# Designing a minibinder against a DUF4351 domain

The chemical problem at this site was to cover nonpolar helical surfaces with charged side chains all around them. The target, a DUF4351 domain-containing protein from Gammaproteobacteria, presented aromatics, methionines and leucines among glutamates and lysines. The binder was an 85-residue, three-helix protein.

Target sequence: MKTMLYERMQNWYRTAEANGKAKGEEIGEAKILVHMLEKKFGVLPASLRATIDHLDSEALLKCSEQLLTAKTVQDVFKAS

Starting binder: PSEPEELAREERELREYRRVLKSILADIAEDLGSGELDEREGQRAFFLEMRALRRRYPRLRAKERRIVEEVFAELSAEAAAEEGQ

This is the structural model for those sequences.
Amino acid sequence: MKTMLYERMQNWYRTAEANGKAKGEEIGEAKILVHMLEKKFGVLPASLRATIDHLDSEALLKCSEQLLTAKTVQDVFKAS
Amino acid sequence: PSEPEELAREERELREYRRVLKSILADIAEDLGSGELDEREGQRAFFLEMRALRRRYPRLRAKERRIVEEVFAELSAEAAAEEGQ
Repeated sequence: MKTMLYERMQNWYRTAEANGKAKGEEIGEAKILVHMLEKKFGVLPASLRATIDHLDSEALLKCSEQLLTAKTVQDVFKAS
Repeated sequence: PSEPEELAREERELREYRRVLKSILADIAEDLGSGELDEREGQRAFFLEMRALRRRYPRLRAKERRIVEEVFAELSAEAAAEEGQ
């Protein structure tokens, strides 16, 4: 089961590399960021979720970068 | 300036990158398997995380393909061992 999932994900990477660009992104990147934050830190306050929903692509990417090593939700937010 | 400091920094970044990438890939695979993410959402999570890694570790971009392939191979081997138990 997990072996097939890793092979599928590896094929996503290889396909994107062969095409030389990311697939059309990224309506929904805010939702993905919220999912990752809630998995790591627990349910977010509604005001914070609203803030994330209004971030542009650059801000979302910066928050995602901060999340890689974040210890607290506040660590993610100084990216804005 | 190619002194021990620069080599040590590169080694440290490489270890950190592999650890973070492995954790990211395992988390996404778990979420796909449990249904918390569907395939489209999993794919978006994967590429968002790859872009975050590229921003965080720009010096590793030239080695990225090799590292990613190695980490996938490692995770697949670990998963195969667990499933054979």

All structures and outcomes here reflect how a prediction model saw the interface, with nothing measured at the bench. Every swap was in the binder, and each design was built on and compared with the current lead, initially the starting sequence.

## The target's N-terminal end

The first design made S76G in helix 3, where the serine only grazed target Thr3 and Tyr6. It was predicted to be neutral and was not kept. Glycine stayed just as marginal, suggesting that the hydroxyl contributed little.

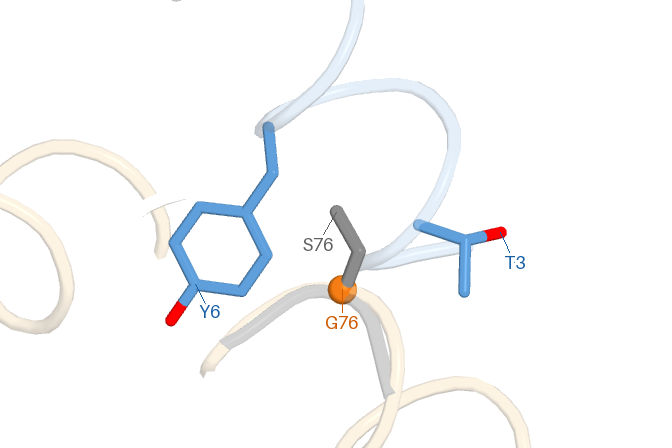
S76G near target Thr3 and Tyr6, with the old side chain gray, the new one orange and target residues blue. Here and below, any dashes link polar atoms that lie close in one sampled model; the text goes by what most predictions agree on, which may be fewer bonds.

E83F replaced a glutamate that lay against target Met1 and hydrogen-bonded to Thr3 and the backbone of Met1 and Lys2. The swap was predicted to be tolerated, leaving the lead unchanged. Phenylalanine kept only the Met1 contact, so those bonds at the chain ends seemed dispensable.

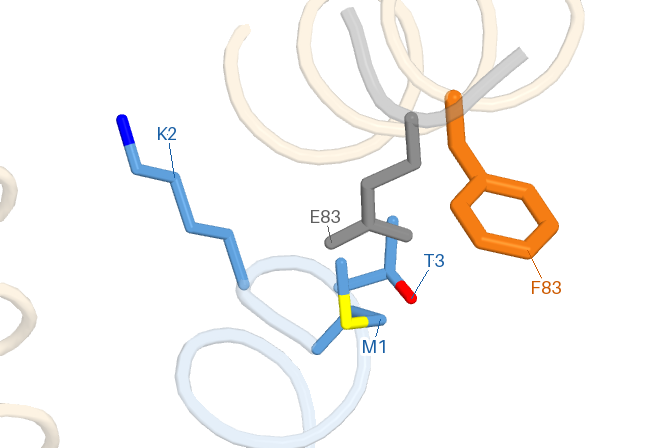
E83F beside target Met1, Lys2 and Thr3.

## The nonpolar patches

E49M changed a helix 2 glutamate resting against target Met36. This design ranked higher and became the current lead. Methionine held the same contact, probably suiting its nonpolar neighbor better than a carboxylate, which is costly to strip of water. Elsewhere, binder Glu30 gained a salt bridge to target Lys39, and binder Leu32 reached target Trp12.

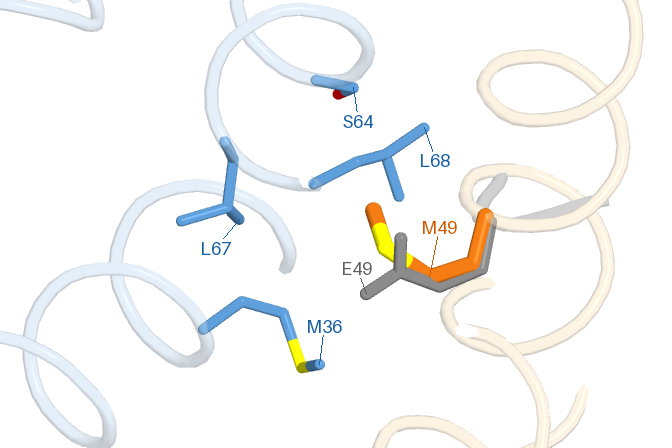
E49M with target Met36, Ser64, Leu67 and Leu68.

Next came E39K with F46Y, both in helix 2. Both old residues touched target Trp12, and the phenylalanine also met Tyr13. Predicted affinity held steady, and neither was adopted. The lysine drew back from Trp12, while the tyrosine kept both aromatic partners and added target Met9. These changes may have been minor or may have cancelled.

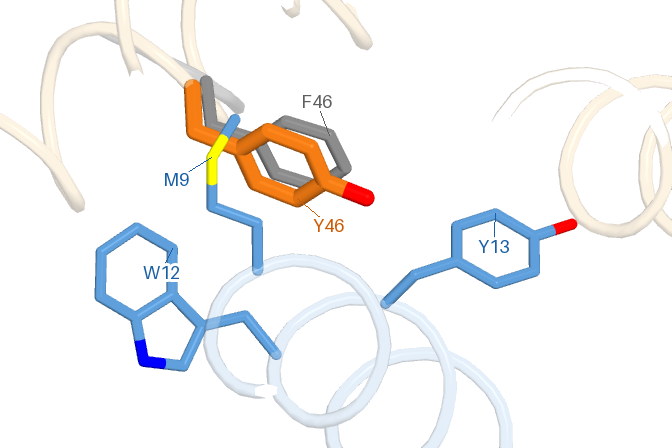
F46Y among target Met9, Trp12 and Tyr13.

L25M, A29Y and M49W were tried together. In helix 1, the leucine had touched target Met9 and the alanine Tyr6, while the helix 2 methionine met Met36. The design was predicted to bind worse and was dropped. The new methionine kept Met9, the tyrosine added target Lys2 and Leu5, and the tryptophan added Leu67 and Leu68. Crowding was possible, but the wider contacts did not explain the loss.

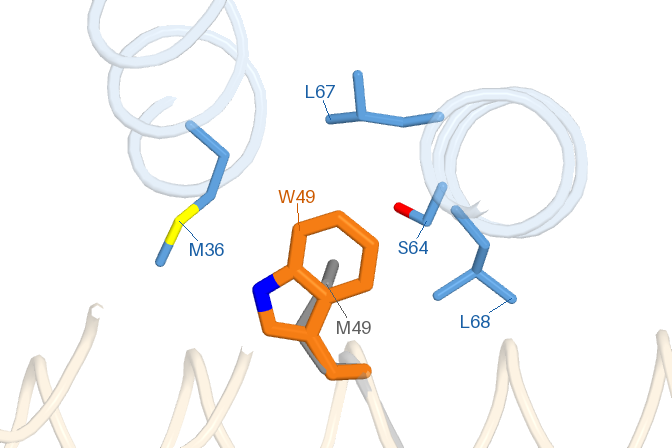
M49W with target Met36, Ser64, Leu67 and Leu68.

A29Y alone then enlarged the alanine facing target Tyr6. It ranked level with the current lead, which stayed in place. The ring touched target Leu5 and Tyr6, while binder Glu83 lost its bonds to target Thr3. The preceding loss therefore more likely involved L25M, M49W or the combination.

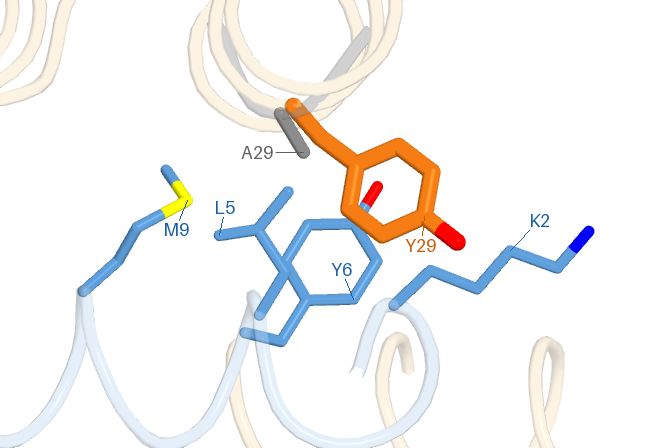
A29Y near target Lys2, Leu5, Tyr6 and Met9.

## The charged borders and the aromatic face

R51G and E64F each removed a charge. The helix 2 arginine had formed a salt bridge with target Glu29, while the helix 3 glutamate hydrogen-bonded to target Tyr13 and sat near the like-charged Glu17. The pair was predicted to be beneficial, and both were carried forward. The new residues only brushed the target, glycine at Glu26 and phenylalanine at Tyr13. However, binder Arg44 took over the Glu29 bridge, and binder Met50 reached target Tyr13. Resettling of helix 2 or relief of repulsion could have helped, but the swaps were not separated.

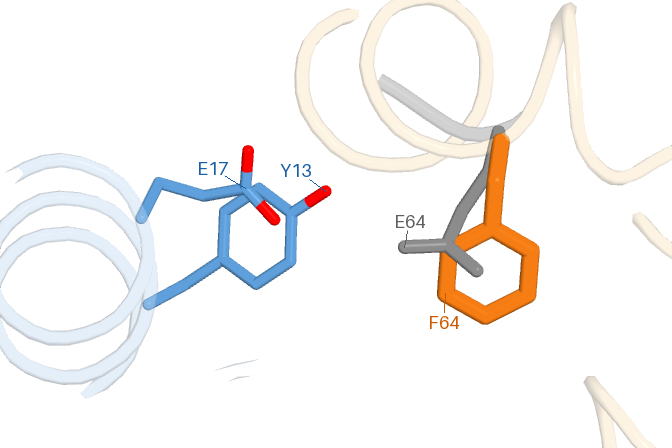
E64F beside target Tyr13 and Glu17.

R55N shortened a helix 2 arginine that bridged target Glu58 and Glu65. Predicted affinity fell, so the arginine stayed. Asparagine hydrogen-bonded to Glu65 but lost Glu58, probably lacking both the reach and the positive charge this acidic patch favored.

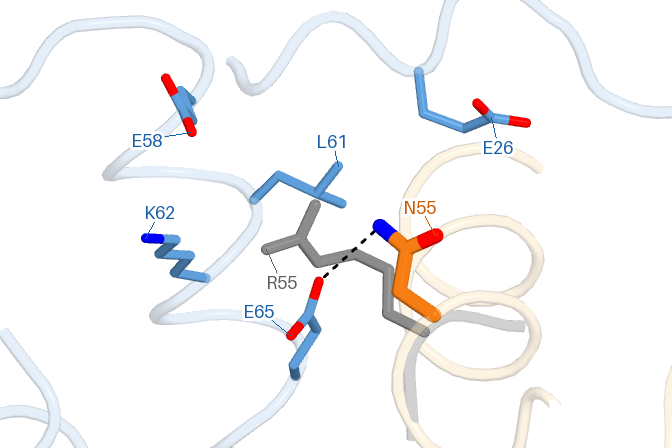
R55N with target Glu26, Glu58, Leu61, Lys62 and Glu65.

Q43I altered a helix 2 glutamine lying against target Trp12. It was predicted to be neutral and was set aside. Isoleucine made the same contact, suggesting that the amide was unnecessary and extra hydrophobicity offered little.

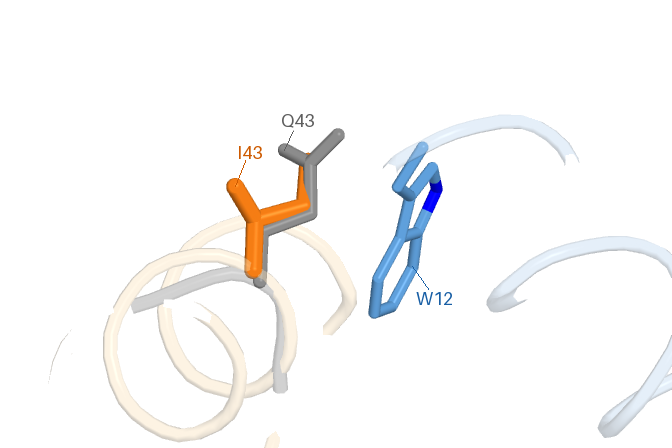
Q43I beside target Trp12.

The next design combined R54Q and F72Y. The arginine had paired with target Glu26, and the helix 3 phenylalanine nestled against target Tyr6, Met9 and Gln10. The combination was predicted to be deleterious and was discarded. Glutamine lost the salt bridge and merely skimmed target Lys23, while tyrosine kept the ring's partners and hydrogen-bonded to the Met9 backbone. Either the lost charge or the cost of burying a hydroxyl could have been responsible.

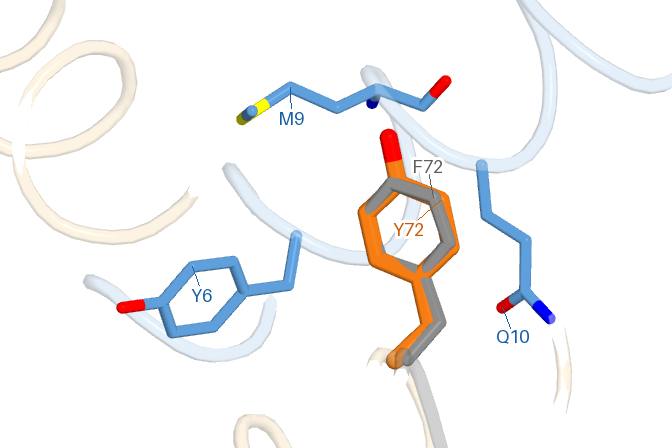
F72Y against target Tyr6, Met9 and Gln10.

## Along helix 3

F64G and E83P replaced the phenylalanine grazing target Tyr13 and the glutamate hydrogen-bonded to target Met1, Lys2 and Thr3. They were predicted to be tolerated, with no change of lead. Glycine remained marginal, and proline made no lasting contact. Neither old side chain seemed essential, which cast doubt on the ring as the source of the earlier gain.

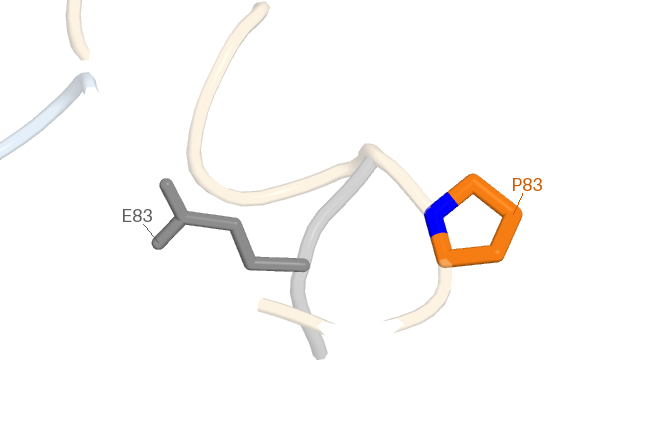
E83P, with the old binder laid onto the new pose and no target residue close enough to draw.

E83Q removed the charge from that same glutamate at the target's N-terminus. Predicted affinity was about unchanged, and glutamate was retained. Glutamine touched target Met1 without the hydrogen bonds, again suggesting that they mattered little.

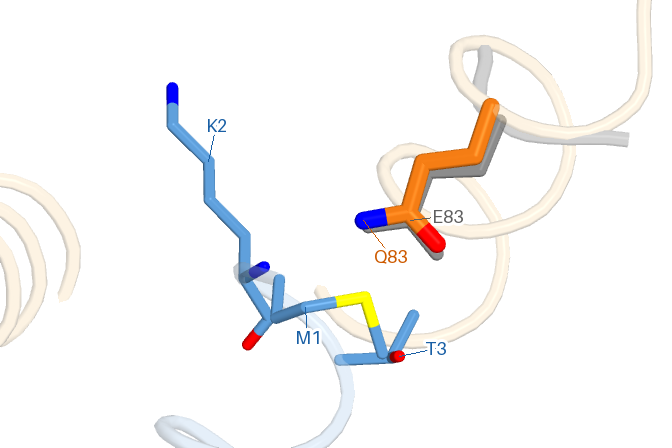
E83Q near target Met1, Lys2 and Thr3.

V20L, F64E and L75I came together. The helix 1 valine had touched target Leu68, the phenylalanine skimmed Tyr13, and the helix 3 leucine met Tyr6. This design was predicted to bind better and became the current lead. Leucine and isoleucine kept their predecessors' partners, and the restored glutamate regained its Tyr13 hydrogen bond despite nearby Glu17. Binder Leu25, Ala29 and Met49 also reached target Tyr6, Leu5 and Leu68, respectively. A snugger nonpolar fit was plausible, though no individual swap could be credited.

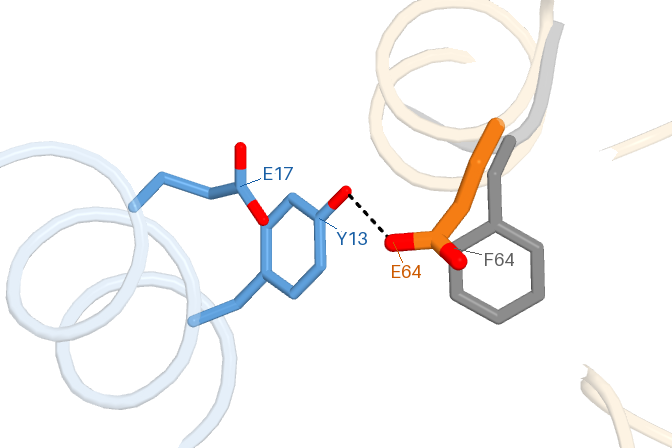
F64E beside target Tyr13 and Glu17.

## Where helices 1 and 2 met the target

L25V, I28M and F47M reshaped the nonpolar face. The leucine had touched target Tyr6 and Met9, the isoleucine Met9, and the helix 2 phenylalanine Trp12 and Ala16. The design ranked lower and went no further. Both helix 1 replacements kept their partners, but the methionine at 47 lost Trp12. Losing that aromatic pairing was a likely, though unisolated, cause.

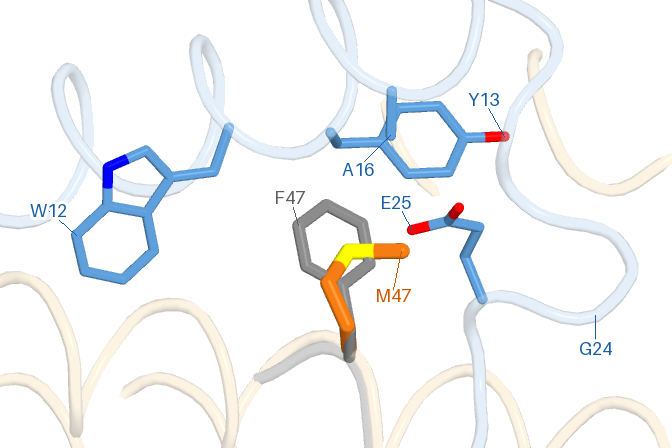
F47M with target Trp12, Tyr13, Ala16, Gly24 and Glu25.

Another design carried Q43Y, A52S and E83L. The glutamine had met target Trp12, the helix 2 alanine sat against Ser64 and Leu68, and the glutamate bonded to Lys2 and Thr3. Predicted affinity fell sharply, and the lead stood. Tyrosine kept Trp12, serine hydrogen-bonded to the backbone of target Ser64 and Glu65, and leucine hardly reached Met1. Binder Leu20 lost target Leu68, and binder Leu32 lost target Met9 and Trp12. Given the earlier tolerance at 83, the bulkier 43 or more polar 52 more likely disturbed the fit.

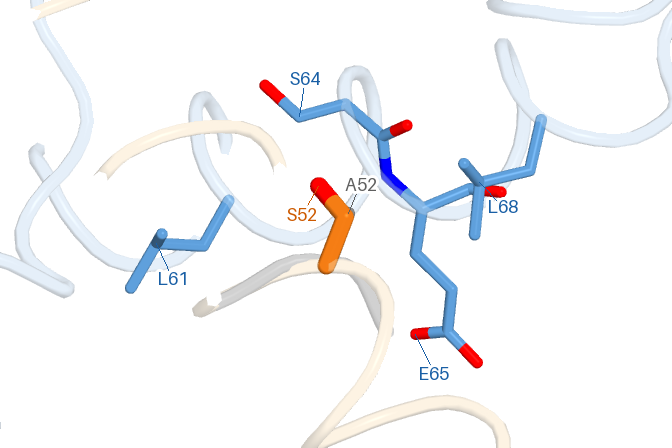
A52S among target Leu61, Ser64, Glu65 and Leu68.

L25V by itself trimmed the leucine touching target Tyr6 and Met9. It was predicted to be neutral and was not adopted. Valine retained both partners, pointing the earlier three-swap loss toward I28M, F47M or the combination.

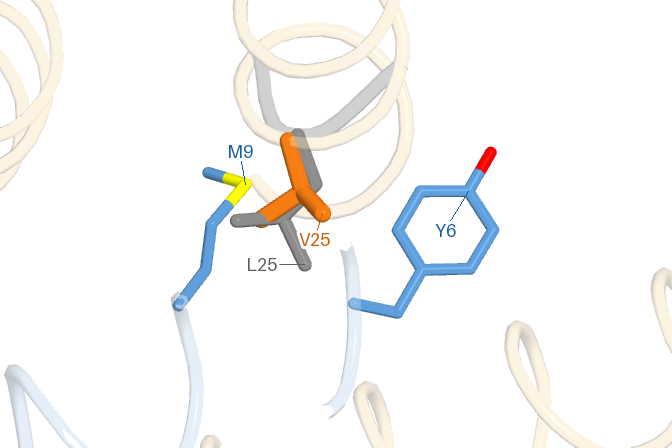
L25V against target Tyr6 and Met9.

R44V replaced a helix 2 arginine that lay along target Glu29 and Ile32 and formed a salt bridge with the former. The swap was predicted to be advantageous, giving a new current lead. Valine kept both neighbors without the bridge. Binder Glu41 gained a salt bridge to target Lys31, and binder Leu48 shifted from target Ile32 to Met36. A compact nonpolar group probably fitted better here and let nearby side chains resettle.

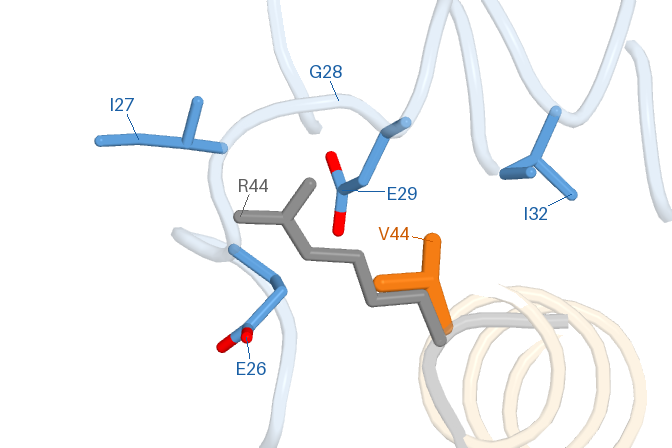
R44V with target Glu26, Ile27, Gly28, Glu29 and Ile32.

D31N, L32M and E41R followed. The helix 1 aspartate had bonded to target His35 and bridged Lys39, the leucine touched Leu5, and the glutamate paired with Lys31 beside Ile32. This set was predicted to be severely damaging and was rejected. Asparagine kept only a hydrogen bond to Lys39, methionine added target Trp12, and arginine touched Ile32 without the Lys31 bridge. Binder Glu36 also lost its bridge to target Lys39. Removing negative charge opposite these lysines was the likeliest reason, although the swaps were not tested individually.

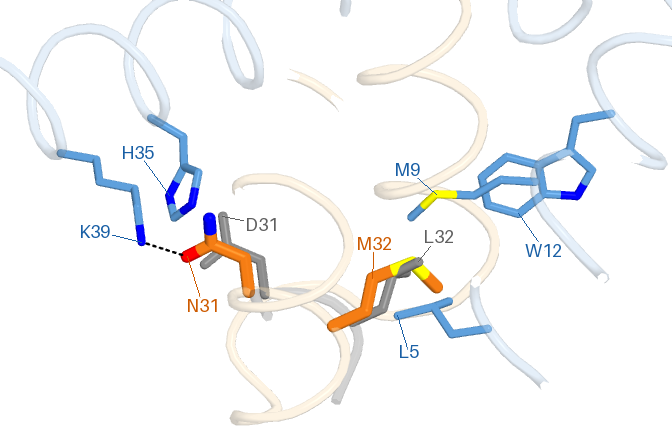
L32M and D31N with target Leu5, Met9, Trp12, His35 and Lys39.

F47V, A52L and E64Q were made together. The phenylalanine had contacted target Trp12, Tyr13 and Ala16, the alanine met Ser64, Glu65 and Leu68, and the glutamate hydrogen-bonded to Tyr13. The design ranked far lower and was not kept. No reliable bound arrangement emerged, so its contacts could not be read. Losing the ring or forcing leucine into an alanine-sized space were plausible guesses.

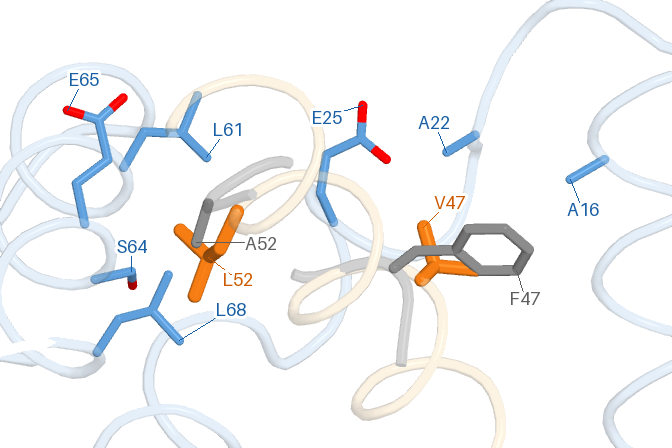
A52L and F47V with target Ala16, Ala22, Glu25, Leu61, Ser64, Glu65 and Leu68.

## The whole interface

The best design was the lead produced by R44V. It carried V20L, R44V, E49M, R51G and L75I, with binder position 64 back at glutamate. It ranked far higher than the start, and its interface was predicted with confidence.

Final binder: PSEPEELAREERELREYRRLLKSILADIAEDLGSGELDEREGQVAFFLMMGALRRRYPRLRAKERRIVEEVFAEISAEAAAEEGQ

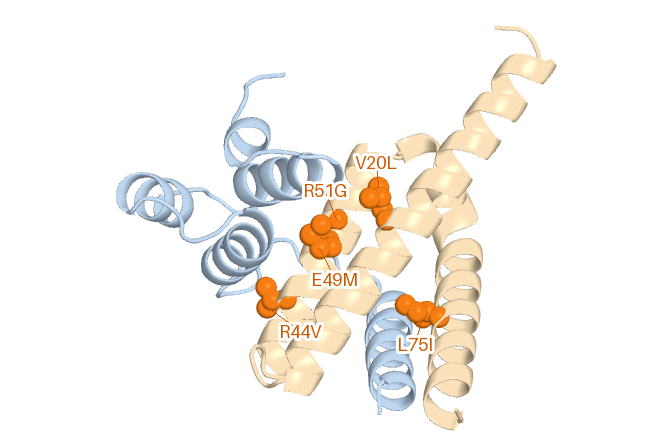
The final complex, with the target pale blue, the binder pale orange and side chains differing from the start as orange spheres.

The predictions favored well-fitted nonpolar cover, most clearly binder Met49 against target Met36 and Leu68, and compact binder Val44 against target Ile32. Binder Phe46, Phe47 and Phe72 covered the target face from Tyr6 to Tyr13. Combined swaps suggested, less directly, keeping phenylalanine at 47 and 72 and alanine at 52. Binder Leu20, Gly51 and Ile75 arrived in higher-ranking combinations, so their separate value remained unknown.

Among the charges, the predictions most directly favored binder Arg55 opposite target Glu58 and Glu65. They probably also favored binder Asp31 and Glu41 opposite target Lys39 and Lys31. Binder positions 64, 76 and 83 appeared permissive.

The changes to avoid, on these predictions, were neutralizing those charges, shrinking the ring at 47, and adding bulk or polarity at 52. Extra contacts alone were a poor guide, since several designs gained them and still ranked lower.